The target is NGG1p interacting factor NIF3 from unclassified Micavibrio, possibly a single domain of it.

Target sequence: MQLVECYRIVTFVPNRDLEALVKAVCDSGLLDYGHYGDVLWFSSEGTGQFKPLSGANPAIGSVGQRERVAENRIEFSIVKDEAKLDELLKVVTTAHPYEEPAIHISNTRETRSAVQ

Starting minibinder sequence: DAEAAFRYYYRQIMRLYHEGRIEEAAPLVREYEETGYKKAISDEDRRQMIIILARKVRRKAAQ

Co-folded model of the target and the binder:
């Protein structure tokens, strides 16, 4: 068994747009986990909260007013490679219905079977 | 065919959008919509993908 350096990506999307975002990310070909492809996880419905501040251009809500929206969490990993991360982030931001989606990127290590 | 058209236009529009070349992206969105291939896509998720991208391009173009 070996450890591989990865980026863990987390974002949140309304249920109606979940499948399109999943499709876009899987079509990128970046979601391999060892010998498995298109590897990701998504939640059932949860609740996102935010308050638009002065200078925001919100798709939902009003400046100064706290909002709650129904969203699903999506998680997946890619290898720790800056060019691949840049490509993945373009895919996610393009397919995500929000203009400024929350996208969390963490360094992580993941197990893989030994290659030899 | 409709799938090949989707792959070409989606990739080109996405690239131009991220490069900030909105004045080049917007005509491509219009061109794709005028072909009729959008209606011919059988994959509902891909149809939604291009709907979202077109909306983003139009919003930027309206600034």
């Amino acid at each position: 068994m070996q450890l591989v350096e990865c980026y863990r990506i987390v974002t949140f999307v309304p249920n109606r747009d979940l499948e399109a975002l999943v499709k876009a990310v899987c079509d990128s070909g970046l979601l391999d986990y060892g010998h498995y492809g298109d590897v990701l996880w998504f939640s059932s419905e949860g609740t996102g909260q935010f308050k638009p501040l002065s200078g925001a251009n919100p798709a939902i809500g009003s400046v100064g007013q706290r909002e709650r929206v129904a969203e699903n969490r999506i998680e997946f990993s890619i290898v720790k490679d800056e060019a691949k991360l840049d490509e993945l982030l373009k895919v996610v931001t393009t397919a995500h219905p929000y203009e400024e989606p929350a996208i969390h990127i963490s360094n992580t290590r993941e197990t893989r079977s030994a290659v030899q | 065919d409709a799938e090949a058209a989707f792959r070409y236009y989606y990739r080109q529009i996405m690239r131009l959008y991220h490069e900030g070349r909105i004045e080049e992206a917007a005509p491509l969105v219009r061109e794709y919509e005028e072909t009729g291939y959008k209606k011919a896509i059988s994959d509902e998720d891909r149809r939604q993908m291009i709907i979202i991208l077109a909306r983003k391009v139009r919003r930027k173009a309206a600034q």

All structures and binding effects described here are computed predictions, not measurements.

## L53R

The binder's Leu53, in helix 3, packs against target Thr94. Is the L53R design predicted to bind more strongly than the starting template? No, it appears to bind far more weakly, with no reliable pose. A long, charged arginine probably suits this contact less than compact, nonpolar leucine.

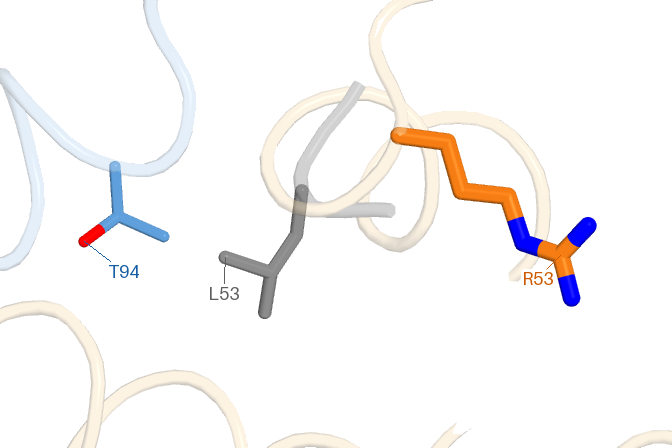
L53R laid onto the template's pose near Thr94, with the old side chain gray, the new one orange and target residues blue. The close-ups each come from a single predicted structure, whose polar contacts are dashed; the description keeps to bonds found in a majority of the models.

## K56M

Binder Lys56, also in helix 3, rests on target Thr94 and hydrogen-bonds to the backbone of His96 and Tyr98. Is K56M a predicted improvement or a regression? A large regression, leaving the pose uncertain. Methionine has similar length but lacks the amino group, which suggests those hydrogen bonds matter.

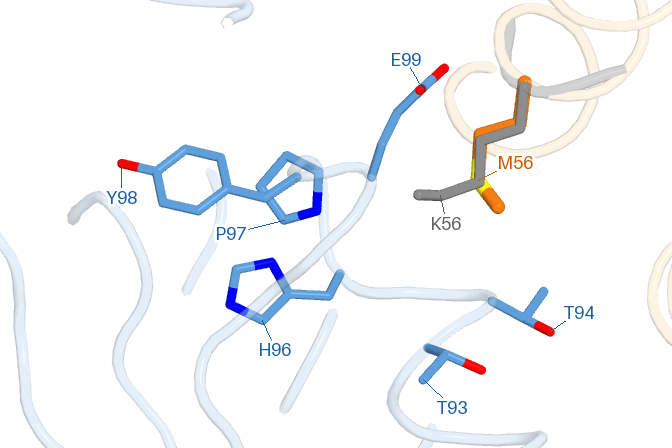
K56M laid onto the template's pose, with target Thr94, His96 and Tyr98.

## K56N

K56N replaces the same backbone-bonding lysine with a polar amide. Is it deleterious to predicted binding? Yes, severely, and again no dependable pose emerges. Asparagine can donate hydrogen bonds but is short and neutral, so the site seems to need lysine's reach, charge or both.

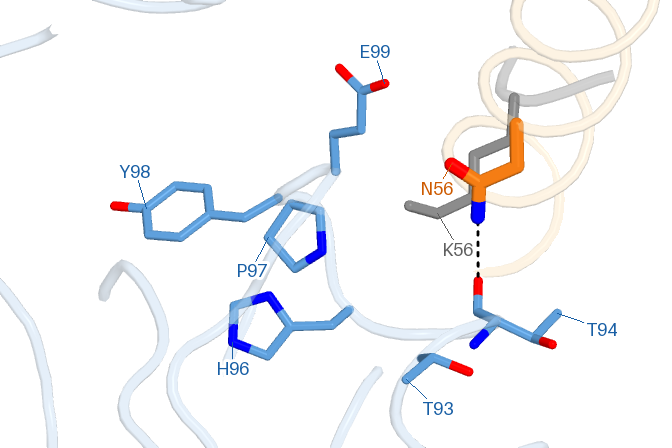
K56N with target Thr94, His96 and Tyr98.

## D45N

Binder Asp45, in helix 3, touches target Glu19 and Lys23, and shares Glu19's negative charge. Should you prioritize D45N? There is no particular reason to; predicted binding is essentially unchanged. Asparagine keeps those contacts, adds Ala20 and removes the repulsion, though perhaps at the cost of attraction to Lys23.

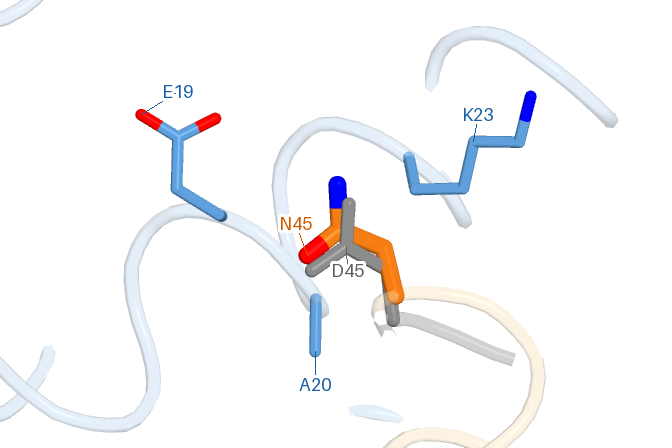
D45N with target Glu19, Ala20 and Lys23.

## Q48H

In helix 3, binder Gln48 hydrogen-bonds to target Asp17 and packs on Ala20. Does Q48H count as a gain-of-binding substitution? Yes, it gains predicted binding, and this design becomes the template. Histidine preserves both interactions and also lies against Asp17, so its ring probably adds useful contact surface.

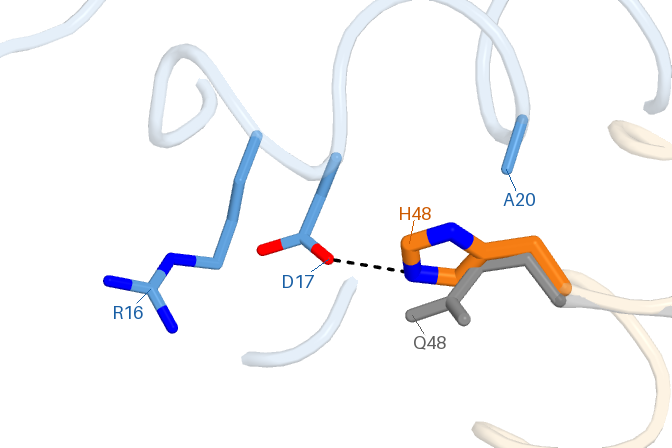
Q48H with target Asp17 and Ala20.

## M14Y

Binder Met14, in helix 1, leans on target Thr94. If the template carried M14Y, would its predicted binding get stronger? No, it would weaken. Tyrosine touches Lys90 and Thr94 and hydrogen-bonds to the Val91 backbone. Elsewhere, binder Ile52 and Lys56 gain contacts, while binder Arg46 nears the like-charged target Lys23. That repulsion might contribute, but the contacts offer no clear explanation.

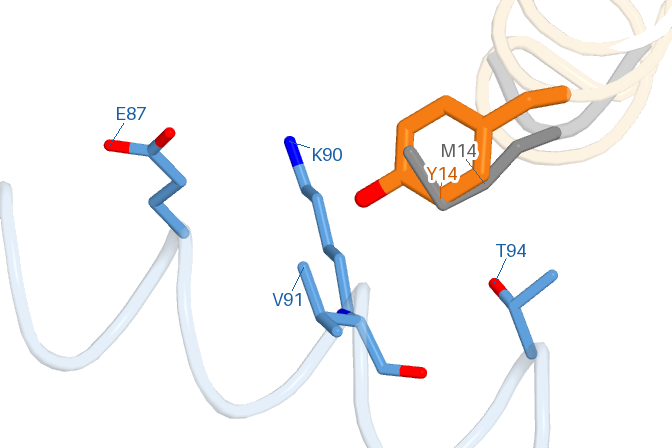
M14Y with target Lys90, Val91 and Thr94.

## I52T

Binder Ile52, in helix 3, only grazes target Asp17 and the stretch from Thr94 to Pro97. Is I52T predicted to bind more strongly? No, it appears comparable. Threonine brushes the same stretch but not Asp17, and binder Arg55 and Lys56 gain hydrogen bonds to the target backbone. Its branched shape may be an adequate stand-in for isoleucine's.

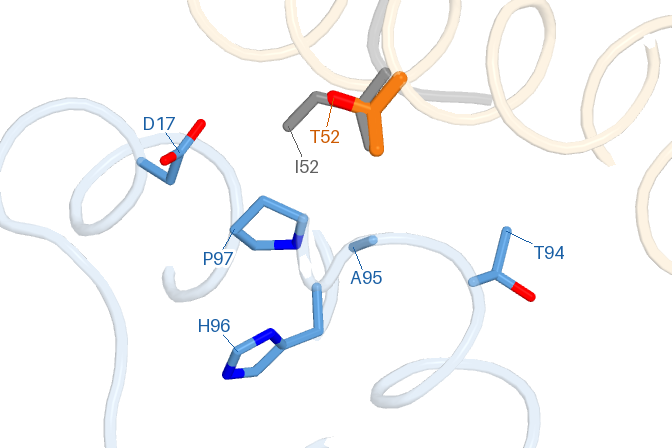
I52T with target Asp17 and Thr94 through Pro97.

## I52S

I52S puts a smaller side chain in place of that lightly touching isoleucine. In predicted binding, is this an improvement or a regression? A large regression, with no trustworthy pose. Serine lacks threonine's methyl group, so some branched, nonpolar bulk seems necessary even where contact looks slight.

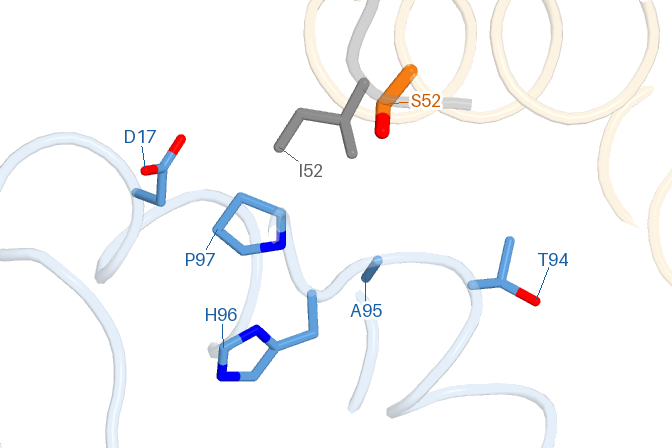
I52S with target Asp17 and Thr94 through Pro97.

## H18W

Binder His18, in helix 1, packs on target Lys90 and hydrogen-bonds to its backbone and to Thr94. Is H18W deleterious? No, it is predicted to be neutral. Tryptophan gives up those hydrogen bonds but spreads over Leu89, Lys90 and Thr93. Among other shifts, binder Arg59 loses its salt bridge to target Glu99. Broader packing may offset the polar losses.

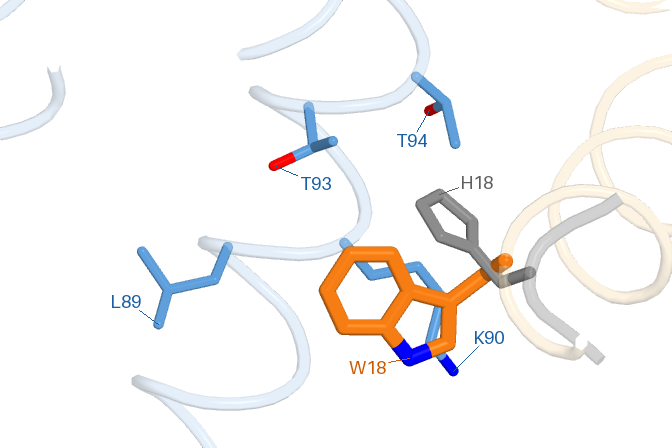
H18W with target Leu89, Lys90, Thr93 and Thr94.

## Y10H

Binder Tyr10, in helix 1, makes only glancing contact with target Thr94 and Ala95. Should you prioritize Y10H? No; predicted binding falls steeply and the pose becomes unreliable. Such faint contacts do not explain this, though the larger ring may support the binder's own packing.

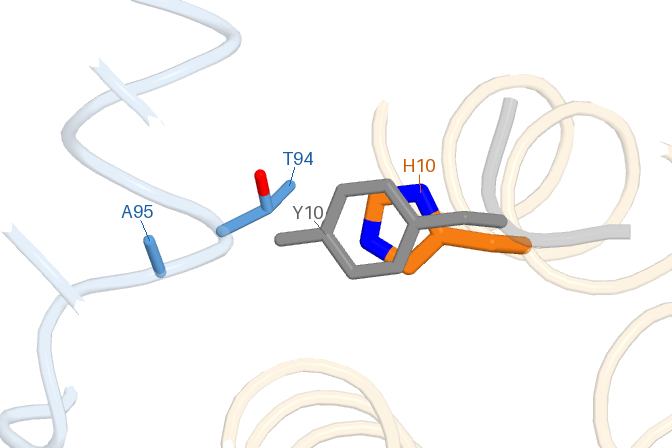
Y10H with target Thr94 and Ala95.

## R46Y

Binder Arg46, in helix 3, lies against target Lys23 and forms a salt bridge with Asp27. Is R46Y a gain-of-binding substitution? Yes, the model shows a gain, and this design is the new template. Tyrosine packs on both residues and hydrogen-bonds to Asp27, while binder Asp45 settles onto target Ala20. A neutral ring plausibly serves this oppositely charged pair by engaging both and repelling neither.

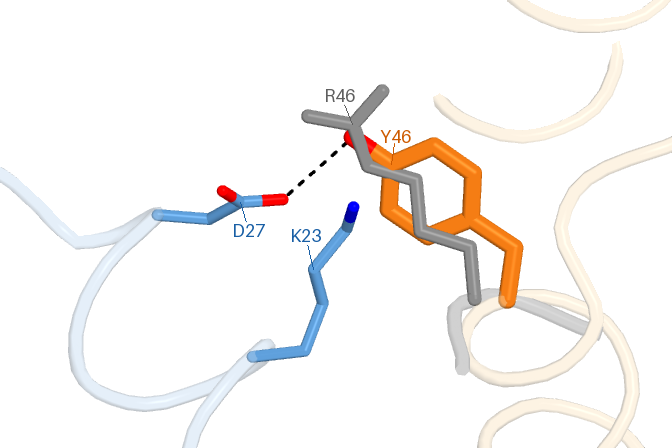
R46Y with target Lys23 and Asp27.

## E19D

The binder's own Glu19, in helix 1, has no lasting contact with the target. Would E19D strengthen predicted binding? No, it would stay about the same. Aspartate keeps the charge and likewise stays clear of the target.

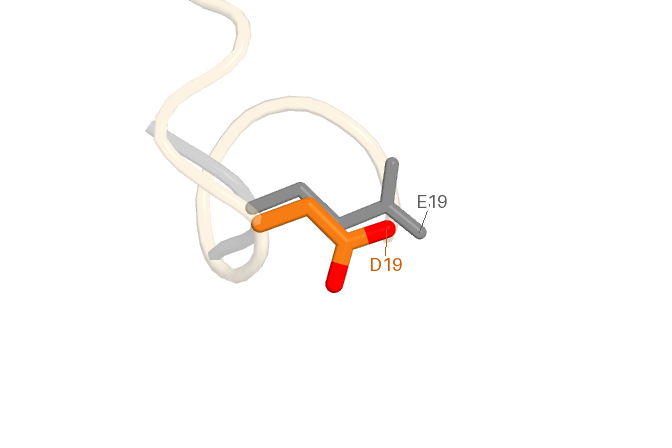
E19D, with no target residue close enough to draw.

## M14Y with Tyr46

Binder Met14 still rests on target Thr94, in a template that now carries Tyr46. Is M14Y predicted to bind more strongly here? No, it appears to bind more weakly. Tyrosine packs on Lys90, Val91 and Thr94 and hydrogen-bonds to the Val91 backbone. With Arg46 gone, its repulsion cannot be responsible; the rigid ring may simply fit less comfortably than flexible methionine.

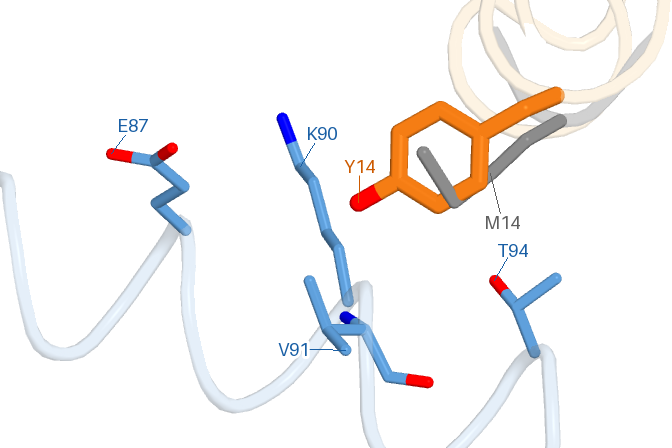
M14Y with target Lys90, Val91 and Thr94.

## Y10L

In the current template, binder Tyr10 packs against target Thr94. Is Y10L a predicted improvement or a regression? A large regression, without a credible pose. Since neither histidine nor leucine can replace it, tyrosine probably contributes through its full size and shape, perhaps aided by its hydroxyl.

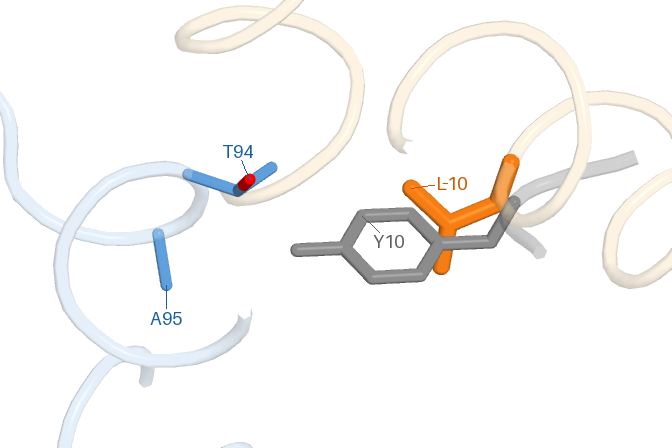
Y10L with target Thr94 and Ala95.

## E23A

Binder Glu23 sits in helix 2 and makes no persistent target contact. Is E23A deleterious to predicted binding? No, it is neutral. Alanine does not engage the target either, so the lost charge apparently matters little.

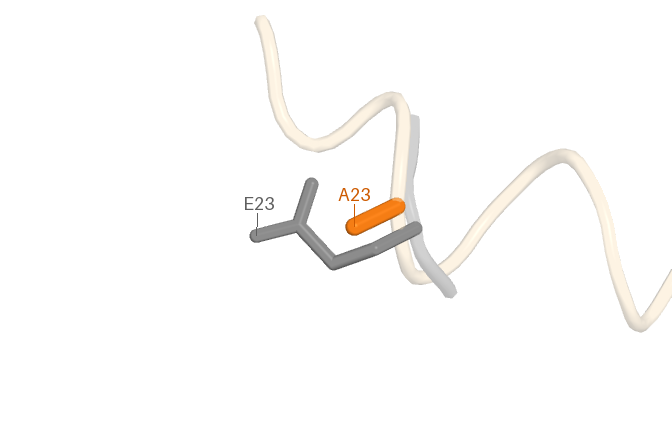
E23A, with no target residue in drawing range.

## A2P

Binder Ala2, at the start of helix 1, has no regular contact with the target. Should you prioritize A2P? There is no particular reason to; predicted binding holds level. Proline also stays off the interface, and helices generally tolerate it in their first turn.

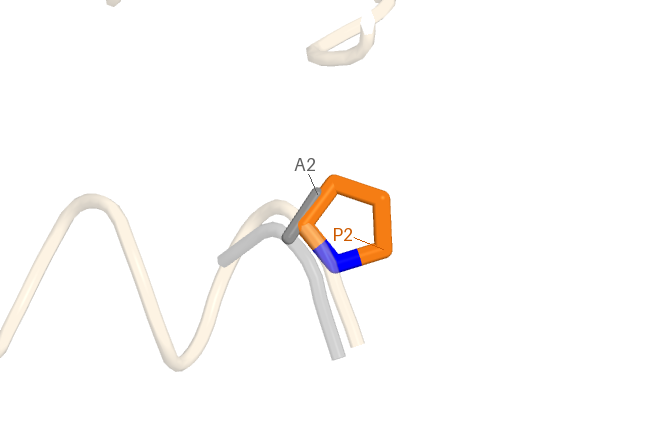
A2P, with no target residue near enough to show.

## Y46D

Binder Tyr46 covers target Lys23 and Asp27 and hydrogen-bonds to the latter. Does Y46D count as a gain-of-binding substitution? No, it loses predicted binding. Aspartate forms a salt bridge with Lys23 but brings negative charge close to Asp27. That repulsion and the loss of the ring's packing and hydrogen bond likely outweigh the new attraction.

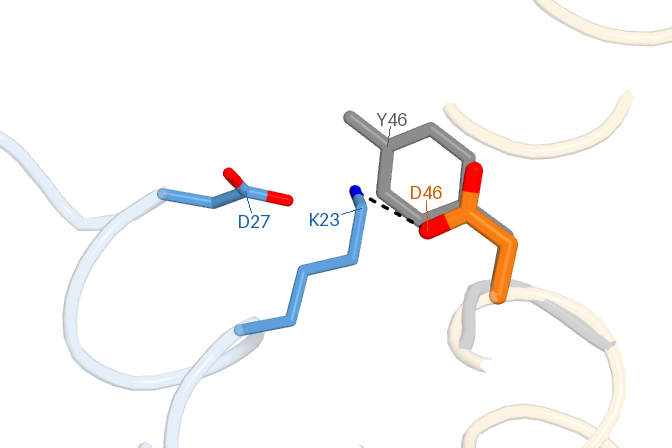
Y46D with target Lys23 and Asp27.

## R15D

Binder Arg15, in helix 1, holds no stable contact with the target. If the template carried R15D, would its predicted binding get stronger? Yes, it would, and the substitution is kept. Aspartate forms a salt bridge with target Lys90, and binder Met14 now packs on that lysine too. Binder Arg11 pairs with target Glu87, although it also nears Lys90. The charge reversal probably helps this helix settle against the target.

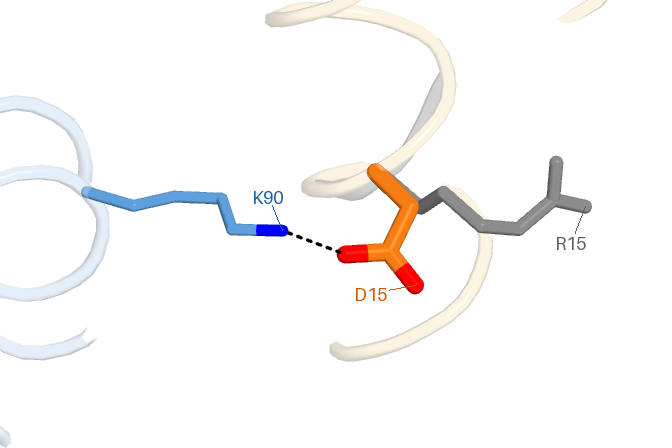
R15D with target Lys90.

## What this target wants

The best design combines Q48H, R46Y and R15D. It is predicted to bind far better than the starting design, with a confidently modelled interface.

Its sequence: DAEAAFRYYYRQIMDLYHEGRIEEAAPLVREYEETGYKKAISDEDYRHMIIILARKVRRKAAQ

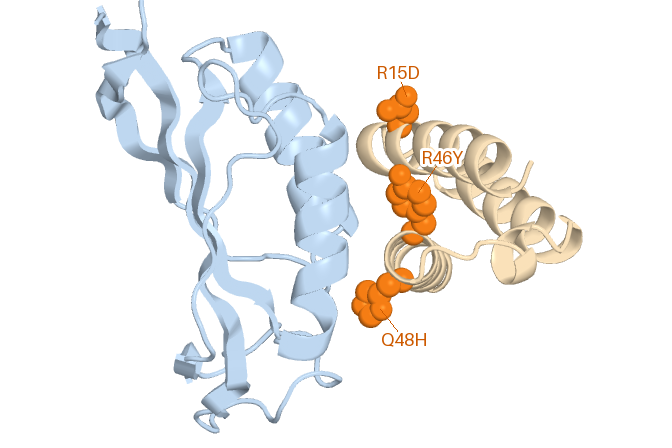
The final complex, with the target pale blue, the binder pale orange and the substituted side chains as orange spheres.

Around target Thr94 and the following loop, the predictions favor keeping the binder's Tyr10, flexible Met14, nonpolar Leu53 and long, positive Lys56, which reaches the backbone of His96 and Tyr98. Position 52 seems to need a branched side chain, whether isoleucine or threonine, and position 18 accepts histidine or tryptophan.

Along the target helix from Asp17 to Asp27, they favor rings that both pack and hydrogen-bond: histidine at binder position 48 and tyrosine at 46. Binder Met49 packs on the same helix, though it is untested. Charge pairing completes the modelled interface: binder Asp15 with target Lys90, supported by the untested pairs of binder Arg11, Asp43 and Arg59 with target Glu87, Lys23 and Glu99, respectively.

The predictions argue against smaller residues at binder position 10, tyrosine at 14, aspartate at 46, serine at 52, arginine at 53 and giving up the lysine at 56. The substitutions tried at 2, 19, 23 and 45 make little difference. Overall, they favor preserving the fit around target Thr94 and matching shape and charge at its flanks.